# Nanobody substitutions against an ascorbate-specific PTS EIIA component

The target is the ascorbate-specific PTS system EIIA component from Oribacterium.

Target sequence: MSNVLERIVAKKHYSFINGKDVSWQEAVRLSALPLVEDGSVDSDYYKQIVACIEKHGPYIVMEHNIAMPHTTENPIGAHRTAVGLMICENKIDFGQDTDGEKKEANLLFTLSAVNTDEHMENIAQLMDVFMNYDLIEALGKCHSAEEILEAMKKYQTSEN

Starting nanobody, numbered sequentially along the chain: EVQLVESGGGVVQPGRSLRLSCAASGFTISDYLMHWVRQAPGKGLEWIGNIWPDGTTNYNPSLKSLVTISRDDSTNTLYLQMNSLRAEDTAIYYCARSNPPNEYDPYIFQYWGKGTLVTVSS

Structure prediction before any mutation:
């Protein structure tokens, strides 16, 4: 299968924002817009993600300033299994989790799931990206699709 | 602060067994869904299995007969027992925590360790 970052670029499922003074609710909405553009999700799909976060807390926020906006149930308004990437110059503040840990992110990988096998493959590839700390740092400095591909080529090696 | 530290890796001959440990700090390990995952050189991440707060374990079907996940709540430590090791089991092994404990997608992790390398070679 093609690399998840290559697919994000090829399908134009990326965006770039400043992020200063942007609420996490608005960040989630903005992160879904590239998926709305090609019909992968409906324009109100993000509301289910916001509702999940309001109910359960900022469970979508991970180590190293990464967030993975997604629903915890079968979403209405998802039409294709897809991954988007929004890169923010400033961290989005998601508040604190139940352990009191501050939750912030500047990389938002937004998920849509229709096909279970494709979705699991996307998550496996994303976890590989998340554990590549040099790649994550480089992605956070990107301002264009070309820079995303350059970061991928530089820091993701498939050598055995 | 939440920390996960894997240990027990090293060079081992094919056919042997190895037990990996994951020391958790900053949280109570039995309150969360805990996972083992691995990444072989040049390959993608592979899920090995998990253990739920109630002790229920689930495994990747391709690895089920070769691995056992357990937990010692008194030492806040997660374990991976691997048997009949093969060259293809050479990988960096990571433990990971899902949050919240009732997450529908068990492969999404919020915290993970730095990993421990296992090399299986004759």
């Amino acid at each position: 299968m093609s690399n998840v970052l290559e697919r994000i670029v090829a399908k134009k499922h990326y965006s770039f924002i400043n992020g200063k003074d942007v609420s996490w609710q608005e960040a989630v909405r903005l992160s879904a817009l590239p998926l709305v553009e090609d019909g992968s999700v409906d324009s109100d799909y993000y509301k289910q993600i916001v509702a999940c976060i309001e109910k359960h807390g900022p469970y979508i926020v991970m180590e190293h300033n990464i967030a993975m906006p997604h629903t915890t149930e079968n979403p209405i308004g998802a039409h294709r299994t897809a991954v988007g990437l929004m890169i923010c110059e400033n961290k989005i503040d998601f508040g604190q989790d139940t352990d009191g840990e501050k939750k912030e992110a500047n990389l938002l990988f937004t998920l849509s799931a229709v096909n279970t096998d494709e979705h699991m493959e996307n998550i496996a590839q994303l976890m590989d990206v998340f554990m590549n700390y040099d790649l994550i740092e480089a992605l956070g400095k990107c301002h264009s699709a070309e820079e995303i591909l350059e970061a991928m080529k530089k820091y993701q090696t498939s050598e055995n | 602060e939440v920390q996960l530290v894997e240990s027990g890796g090293g060079v081992v001959q094919p056919g042997r067994s190895l037990r990996l440990s994951c020391a958790a700090s900053g949280f109570t390990i039995s309150d969360y869904l805990m996972h083992w995952v691995r990444q072989a050189p040049g390959k993608g991440l592979e899920w090995i299995g998990n253990i739920w707060p109630d002790g229920t374990t689930n495994y990747n079907p391709s690895l089920k007969s070769l691995v056992t996940i357990s937990r010692d709540d008194s030492t806040n430590t997660l374990y991976l027992q691997m048997n009949s090791l093969r060259a293809e089991d050479t990988a960096i092994y990571y433990c990971a925590r899902s949050n919240p404990p009732n997450e529908y997608d068990p492969y999404i992790f919020q915290y993970w360790g730095k990993g421990t390398l296992v090399t299986v070679s004759s």

All structures and effects on binding described here are computed predictions, not measurements.

## Candidate 1: Pro106→Ala and Phe109→Tyr

The CDR3 substitutions Pro106→Ala and Phe109→Tyr are together predicted to be helpful. Position 106 has no stable contact before or after, and either ring at 109 rests on target Met127, so local contacts do not explain the gain. Elsewhere, binder Val2 now engages target Glu101, and binder Leu45 meets target Asp128. This candidate becomes the reference.

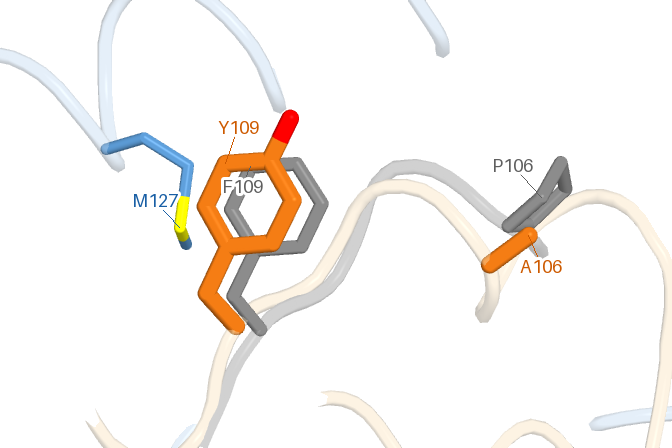
Phe109→Tyr and Pro106→Ala with target Met127; old side chains are gray, new ones orange and target residues blue. Here and below, any dashes link polar atoms that lie close in one sampled model; the description keeps to bonds found in a majority of the models.

## Candidate 2: Asn102→Asp and Asp105→Asn

Asn102→Asp with Asp105→Asn, which relocates a CDR3 charge, is predicted to be very harmful. Both positions keep their packing, but 102 loses its hydrogen bond to the target's Thr72 backbone, and 105 its bond to target His70. Binder Pro101 also leaves target His56. The shapes hardly change, so the placement of donors and acceptors probably matters. The reference stands.

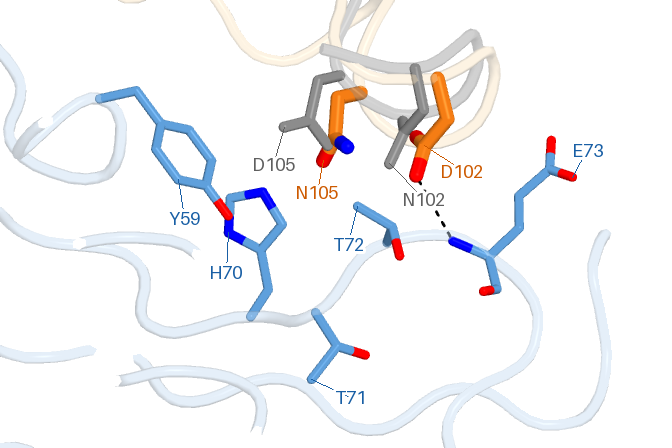
Asp105→Asn and Asn102→Asp with target His70 and Thr72.

## Candidate 3: Tyr32→Lys and Tyr104→Met

Tyr32→Lys in CDR1 and Tyr104→Met in CDR3 are predicted to be very helpful. At 32, a hydrogen bond to target Asp99 becomes a salt bridge, plausibly a better match for this acidic loop. Tyr104 lies against target Thr116, whereas methionine only grazes target Met120. Their separate contributions are unknown, and both enter the new reference.

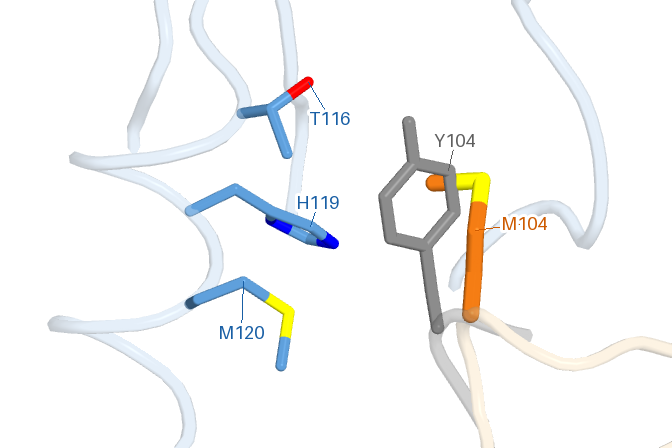
Tyr104→Met with target Thr116, His119 and Met120.

## Candidate 4: Asn102→His and Met104→Tyr

In CDR3, Asn102→His plus Met104→Tyr is predicted to be harmful. Histidine still hydrogen-bonds to target Thr72, though the asparagine's bond is specifically to the backbone. Tyrosine turns a glancing contact into packing against target His119 and Met120, while binder Asp105 stops packing against target His70. The larger rings may unsettle the loop, and neither is kept.

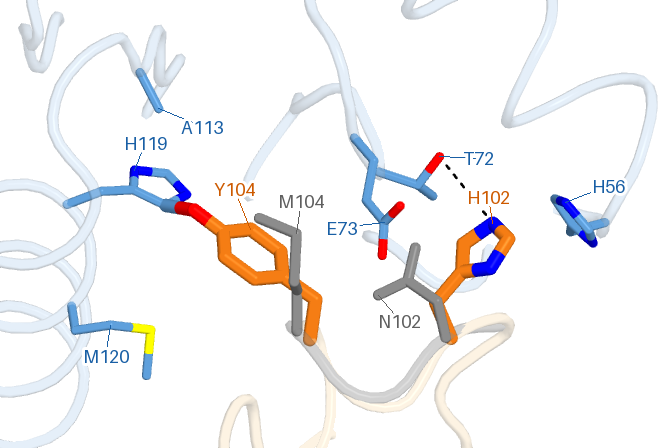
Met104→Tyr and Asn102→His with target Thr72, His119 and Met120.

## Candidate 5: Phe27→Trp and Tyr111→Thr

Combining Phe27→Trp in CDR1 with Tyr111→Thr in CDR3 is predicted to be harmful. Position 27 loses its faint contact with target Asp99. Threonine still meets target Glu63 but seems too short for tyrosine's hydrogen bonds to target Asp97 and Lys103. Backbone bonds from binder Glu1, Val2 and Trp112 also disappear. Binder Arg97 gains a salt bridge to target Glu101 but approaches the like-charged Lys103. The reference is unchanged.

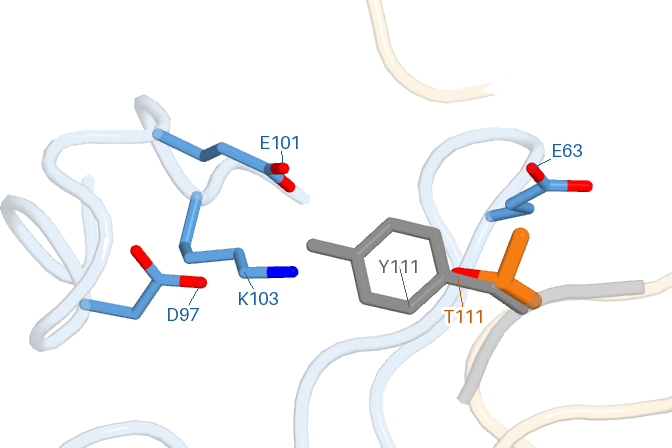
Tyr111→Thr with target Glu63, Asp97, Glu101 and Lys103.

## Candidate 6: Tyr109→Leu and Gln110→Leu

The neighbouring CDR3 substitutions Tyr109→Leu and Gln110→Leu are predicted to be very harmful. Position 109 stays on target Met127. Leu110 keeps the main-chain bond to target Glu63 and touches target Met62, but cannot reproduce glutamine's hydrogen bond to the target's Tyr59 backbone. Losing that bond, the ring at 109 or both may be responsible. Neither carries forward.

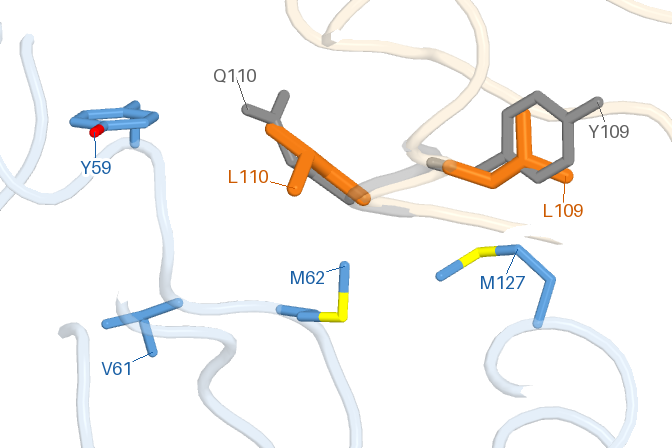
Gln110→Leu and Tyr109→Leu with target Tyr59, Met62 and Met127.

## Candidate 7: Asp105→Glu and Tyr111→Phe

Asp105→Glu and Tyr111→Phe, both conservative CDR3 changes, are predicted to be harmful. The longer acid still bonds to target His70, but its packing shifts to Thr72. Phenylalanine lies against target Glu63 and Glu101 without the hydroxyl that bonds to Asp97 and Lys103, a plausible cost. Binder Glu1 and Val2 also release target Glu101. The reference stays.

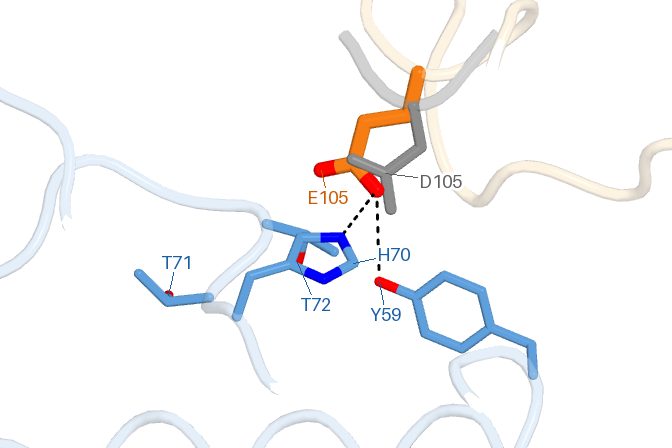
Asp105→Glu with target His70 and Thr72.

## Candidate 8: Asp105→Ile and Ile108→His

Asp105→Ile with Ile108→His in CDR3 is predicted to be very harmful and is dropped. In the reference, Asp105 bonds to target His70, and Ile108 nestles among target Met68, His70 and Ile123. The candidate cannot be placed reliably, so its contacts are unknown. Exchanging polar and hydrophobic character may mismatch both sites.

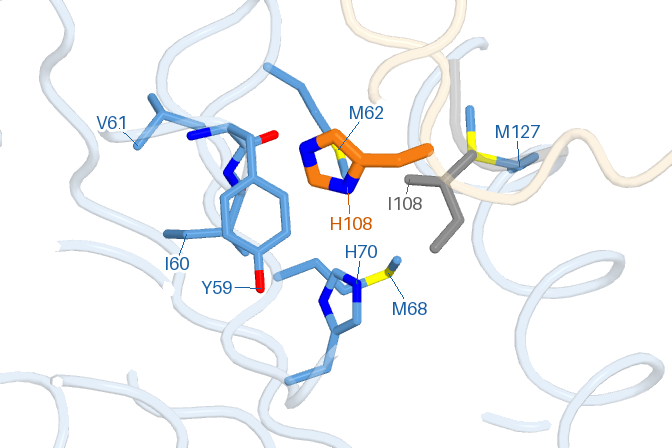
Ile108→His, overlaid on the reference pose, with target Met62, Met68 and His70.

## Candidate 9: Tyr109→Phe and Tyr111→Phe

Removing two CDR3 hydroxyls through Tyr109→Phe and Tyr111→Phe is predicted to be very harmful. The rings remain on target Met127 and Glu63, respectively, but 111 loses its bonds to target Asp97 and Lys103. Binder Trp112 loses packing against target Glu63, while binder Ile108 gains target Met62. The larger penalty than in candidate 7 hints that Tyr109's hydroxyl matters too, though its contacts do not show why. Both tyrosines stay.

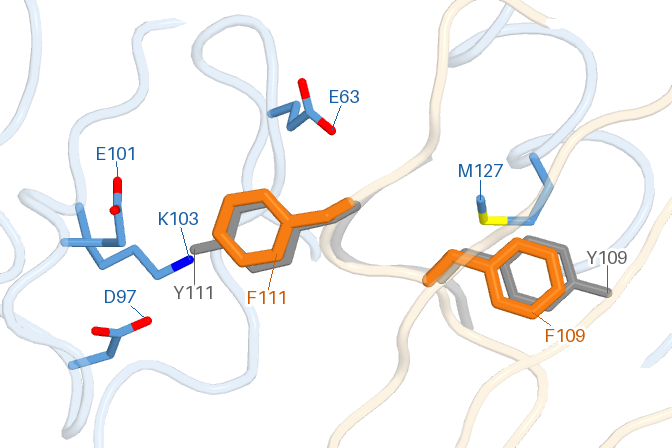
Tyr111→Phe and Tyr109→Phe with target Glu63, Asp97, Lys103 and Met127.

## Candidate 10: Gly26→Arg and Tyr111→Pro

Gly26→Arg in CDR1 and Tyr111→Pro in CDR3 are predicted to be very harmful. Gly26 only brushes target Asp99, whereas Tyr111 bonds to target Asp97 and Lys103. No dependable arrangement emerges for the new complex. Proline cannot make those bonds and may distort the backbone, although replacing a flexible glycine could also contribute. The reference holds.

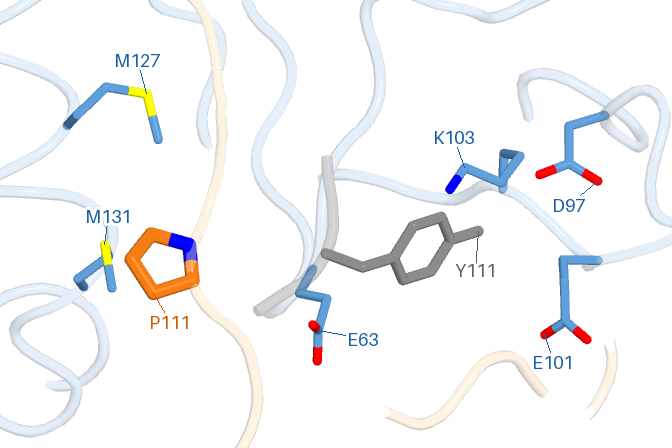
Tyr111→Pro, overlaid on the reference pose, with target Glu63, Asp97 and Lys103.

## Candidate 11: Phe27→Ile and Pro101→Asn

Pairing Phe27→Ile in CDR1 with Pro101→Asn in CDR3 is predicted to be harmful. Either residue at 27 merely skims target Asp99. Asparagine keeps proline's contacts with target His56 and Thr72 but loses Tyr59, while binder Ile108 picks up target Met62. Proline's rigidity and fit against the aromatic ring may both count. Neither substitution is retained.

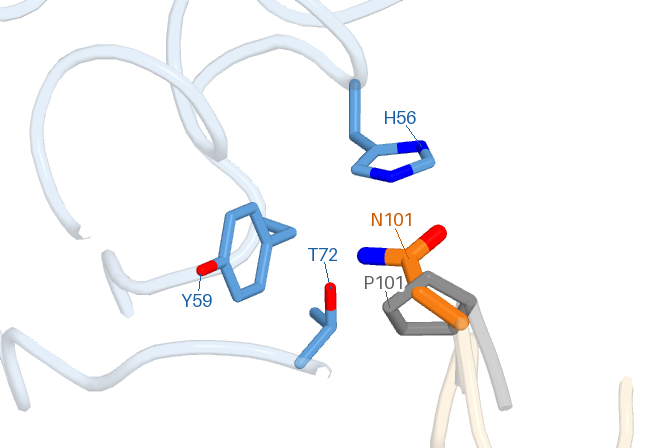
Pro101→Asn with target His56, Tyr59 and Thr72.

## Candidate 12: Lys32→Ser and Tyr111→Val

Lys32→Ser in CDR1 alongside Tyr111→Val in CDR3 is predicted to be harmful. Serine offers no lasting contact in place of the salt bridge to target Asp99. Valine touches target Glu63 but cannot bond to Asp97 or Lys103. Either loss could account for the result, and the reference remains.

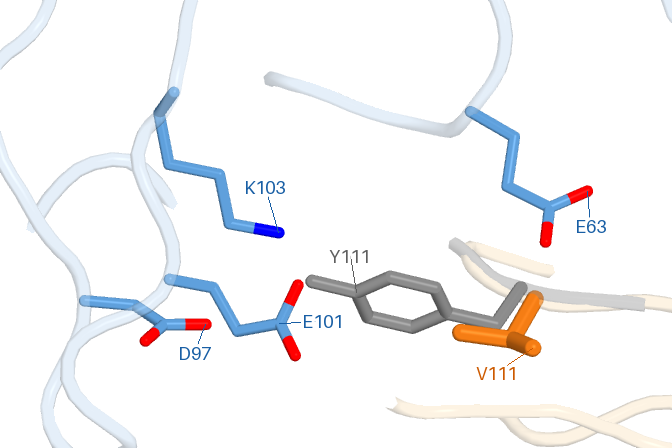
Tyr111→Val with target Glu63, Asp97 and Lys103.

## Candidate 13: Phe27→His and Ile108→Leu

Together, Phe27→His in CDR1 and Ile108→Leu in CDR3 are predicted to be harmful. Position 27 stays at the fringe of target Asp99. Leucine retains target Met68, His70 and Ile123 and adds Met62, so the contacts leave the decline unexplained. Both substitutions are set aside.

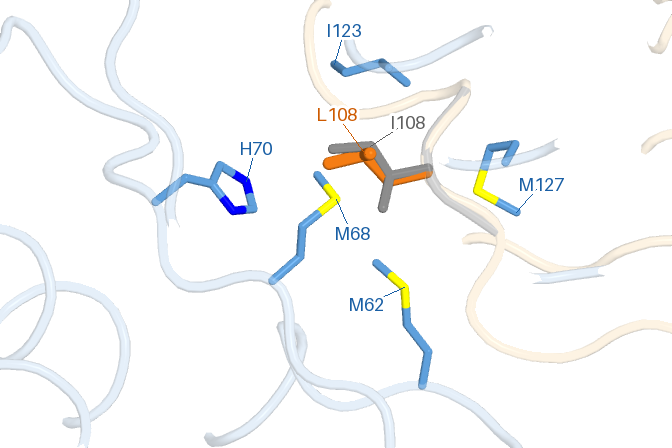
Ile108→Leu with target Met62, Met68, His70 and Ile123.

## Candidate 14: Met104→Val and Asp105→Lys

The CDR3 pair Met104→Val and Asp105→Lys is predicted to be very harmful and is discarded. Met104 has only slight contact with target Met120, while Asp105 bonds to target His70. The candidate's placement is too uncertain to assign contacts, but a long cation is plausibly a poor partner for that histidine.

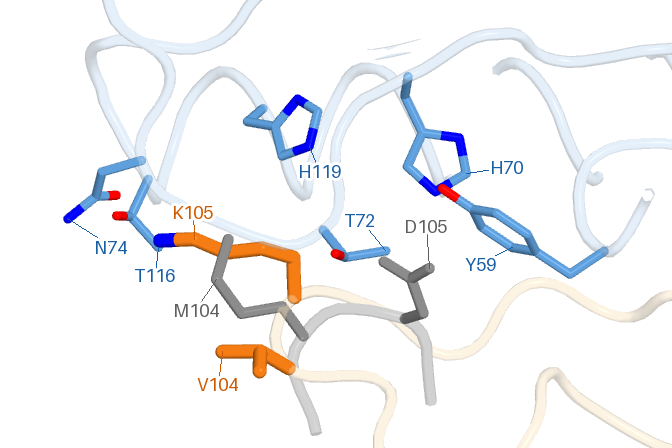
Asp105→Lys and Met104→Val, overlaid on the reference pose, with target His70, Thr72 and His119.

## Candidate 15: Asn102→Arg and Tyr107→Ala

Asn102→Arg with Tyr107→Ala, both in CDR3, is predicted to be very harmful. Arginine lies along target Thr72 and Glu73 without asparagine's bond to the backbone, and binder Asp105 disengages from target His70. Alanine keeps light contact with target Ile123 and Met127 but loses Met120. Disrupted hydrogen bonding is a likely cause, though Tyr107 may also support the loop. The reference stands.

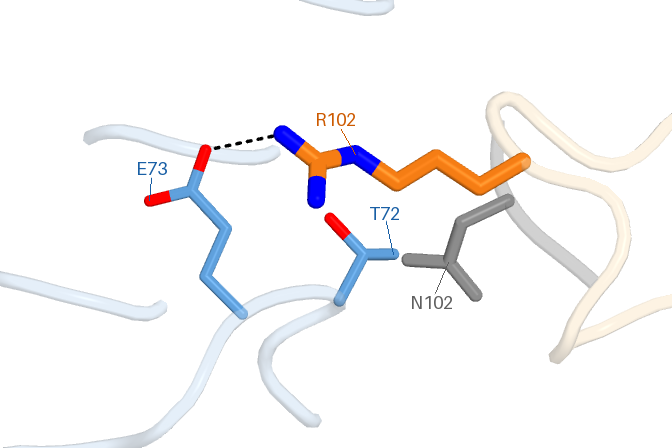
Asn102→Arg with target Thr72 and Glu73.

## Candidate 16: Asn99→Gln and Met104→Tyr

Within CDR3, Asn99→Gln and Met104→Tyr are predicted to be harmful. Binder position 99 has no persistent contact either way, and tyrosine trades a light touch on target Met120 for packing against Thr116. These contacts offer no clear cause. Taken with candidate 4, the result suggests methionine suits 104 better, although neither isolates it. Neither substitution is adopted.

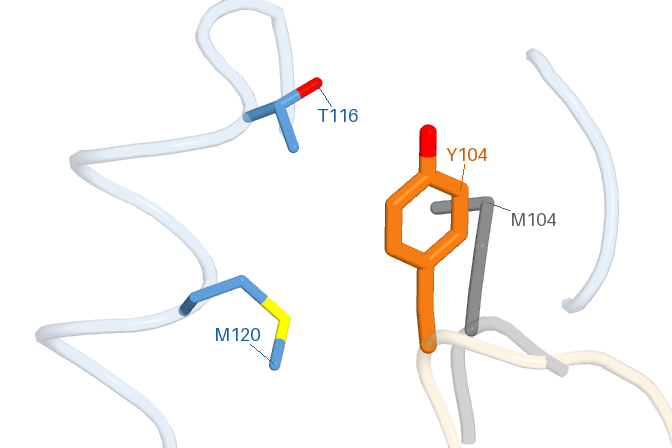
Met104→Tyr with target Thr116 and Met120.

## Candidate 17: Ile108→Leu and Tyr111→Glu

Introducing Ile108→Leu and Tyr111→Glu into CDR3 is predicted to be very harmful. Leucine now touches target Met62 and Met68 but loses His70 and Ile123. Glutamate replaces tyrosine's hydrogen bonds with a salt bridge to target Lys103, yet sits near the negative Asp97. Repulsion and lost packing may outweigh both that bridge and a new one from binder Arg97 to target Asp97. The reference is retained.

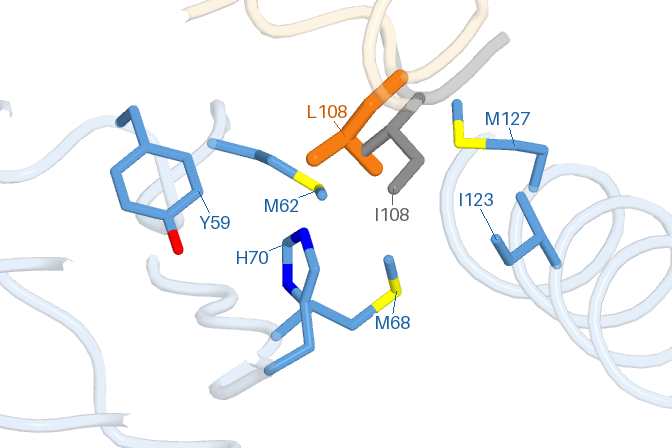
Ile108→Leu with target Met62, Met68, His70 and Ile123.

## The resulting design

Candidate 3 is best overall, carrying Tyr32→Lys, Tyr104→Met, Pro106→Ala and Phe109→Tyr. Together these are predicted to be very helpful relative to the start, and the interface is modelled with confidence.

Final sequence: EVQLVESGGGVVQPGRSLRLSCAASGFTISDKLMHWVRQAPGKGLEWIGNIWPDGTTNYNPSLKSLVTISRDDSTNTLYLQMNSLRAEDTAIYYCARSNPPNEMDAYIYQYWGKGTLVTVSS

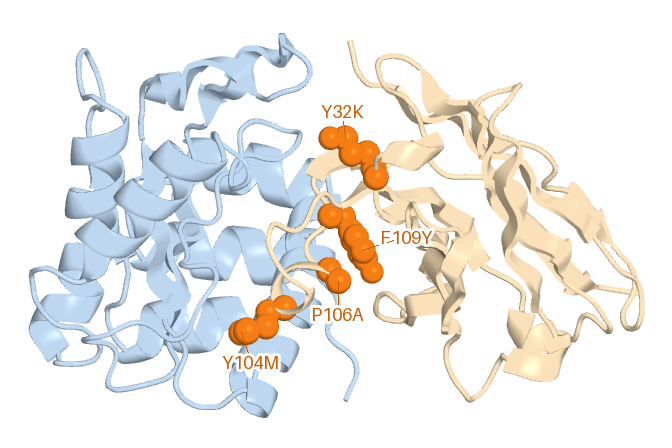
The final complex, with the target pale blue, the binder pale orange and side chains differing from the start as orange spheres.

## What this target wants from a binder

Because substitutions come in pairs, preferences at single positions are inferences.

Around the target's Asp97 to Lys103 segment, the predictions favor positive binder residues, Lys32 and Arg97, facing target Asp99. They also favor tyrosine at binder position 111, whose hydroxyl reaches target Asp97 and Lys103.

Along CDR3, they favor Pro101 against target Tyr59 and closely matched polar side chains: Asn102 for the target's Thr72 backbone, Asp105 for its His70, and Gln110 for its Tyr59 backbone. The main chain of binder Gln110 and Trp112 bonds to target Glu63.

Hydrophobic packing comes from binder Ile108 against target Met68 and Ile123, and binder Tyr109 against target Met127. Framework residues Leu45, Tyr94 and Trp112 cover the target helix around Met131, though their replacement is untested.

The predictions argue against replacing binder Tyr111, removing or reversing the charge at 105, restoring tyrosine at 104, or trading hydrogen bonds for extra packing.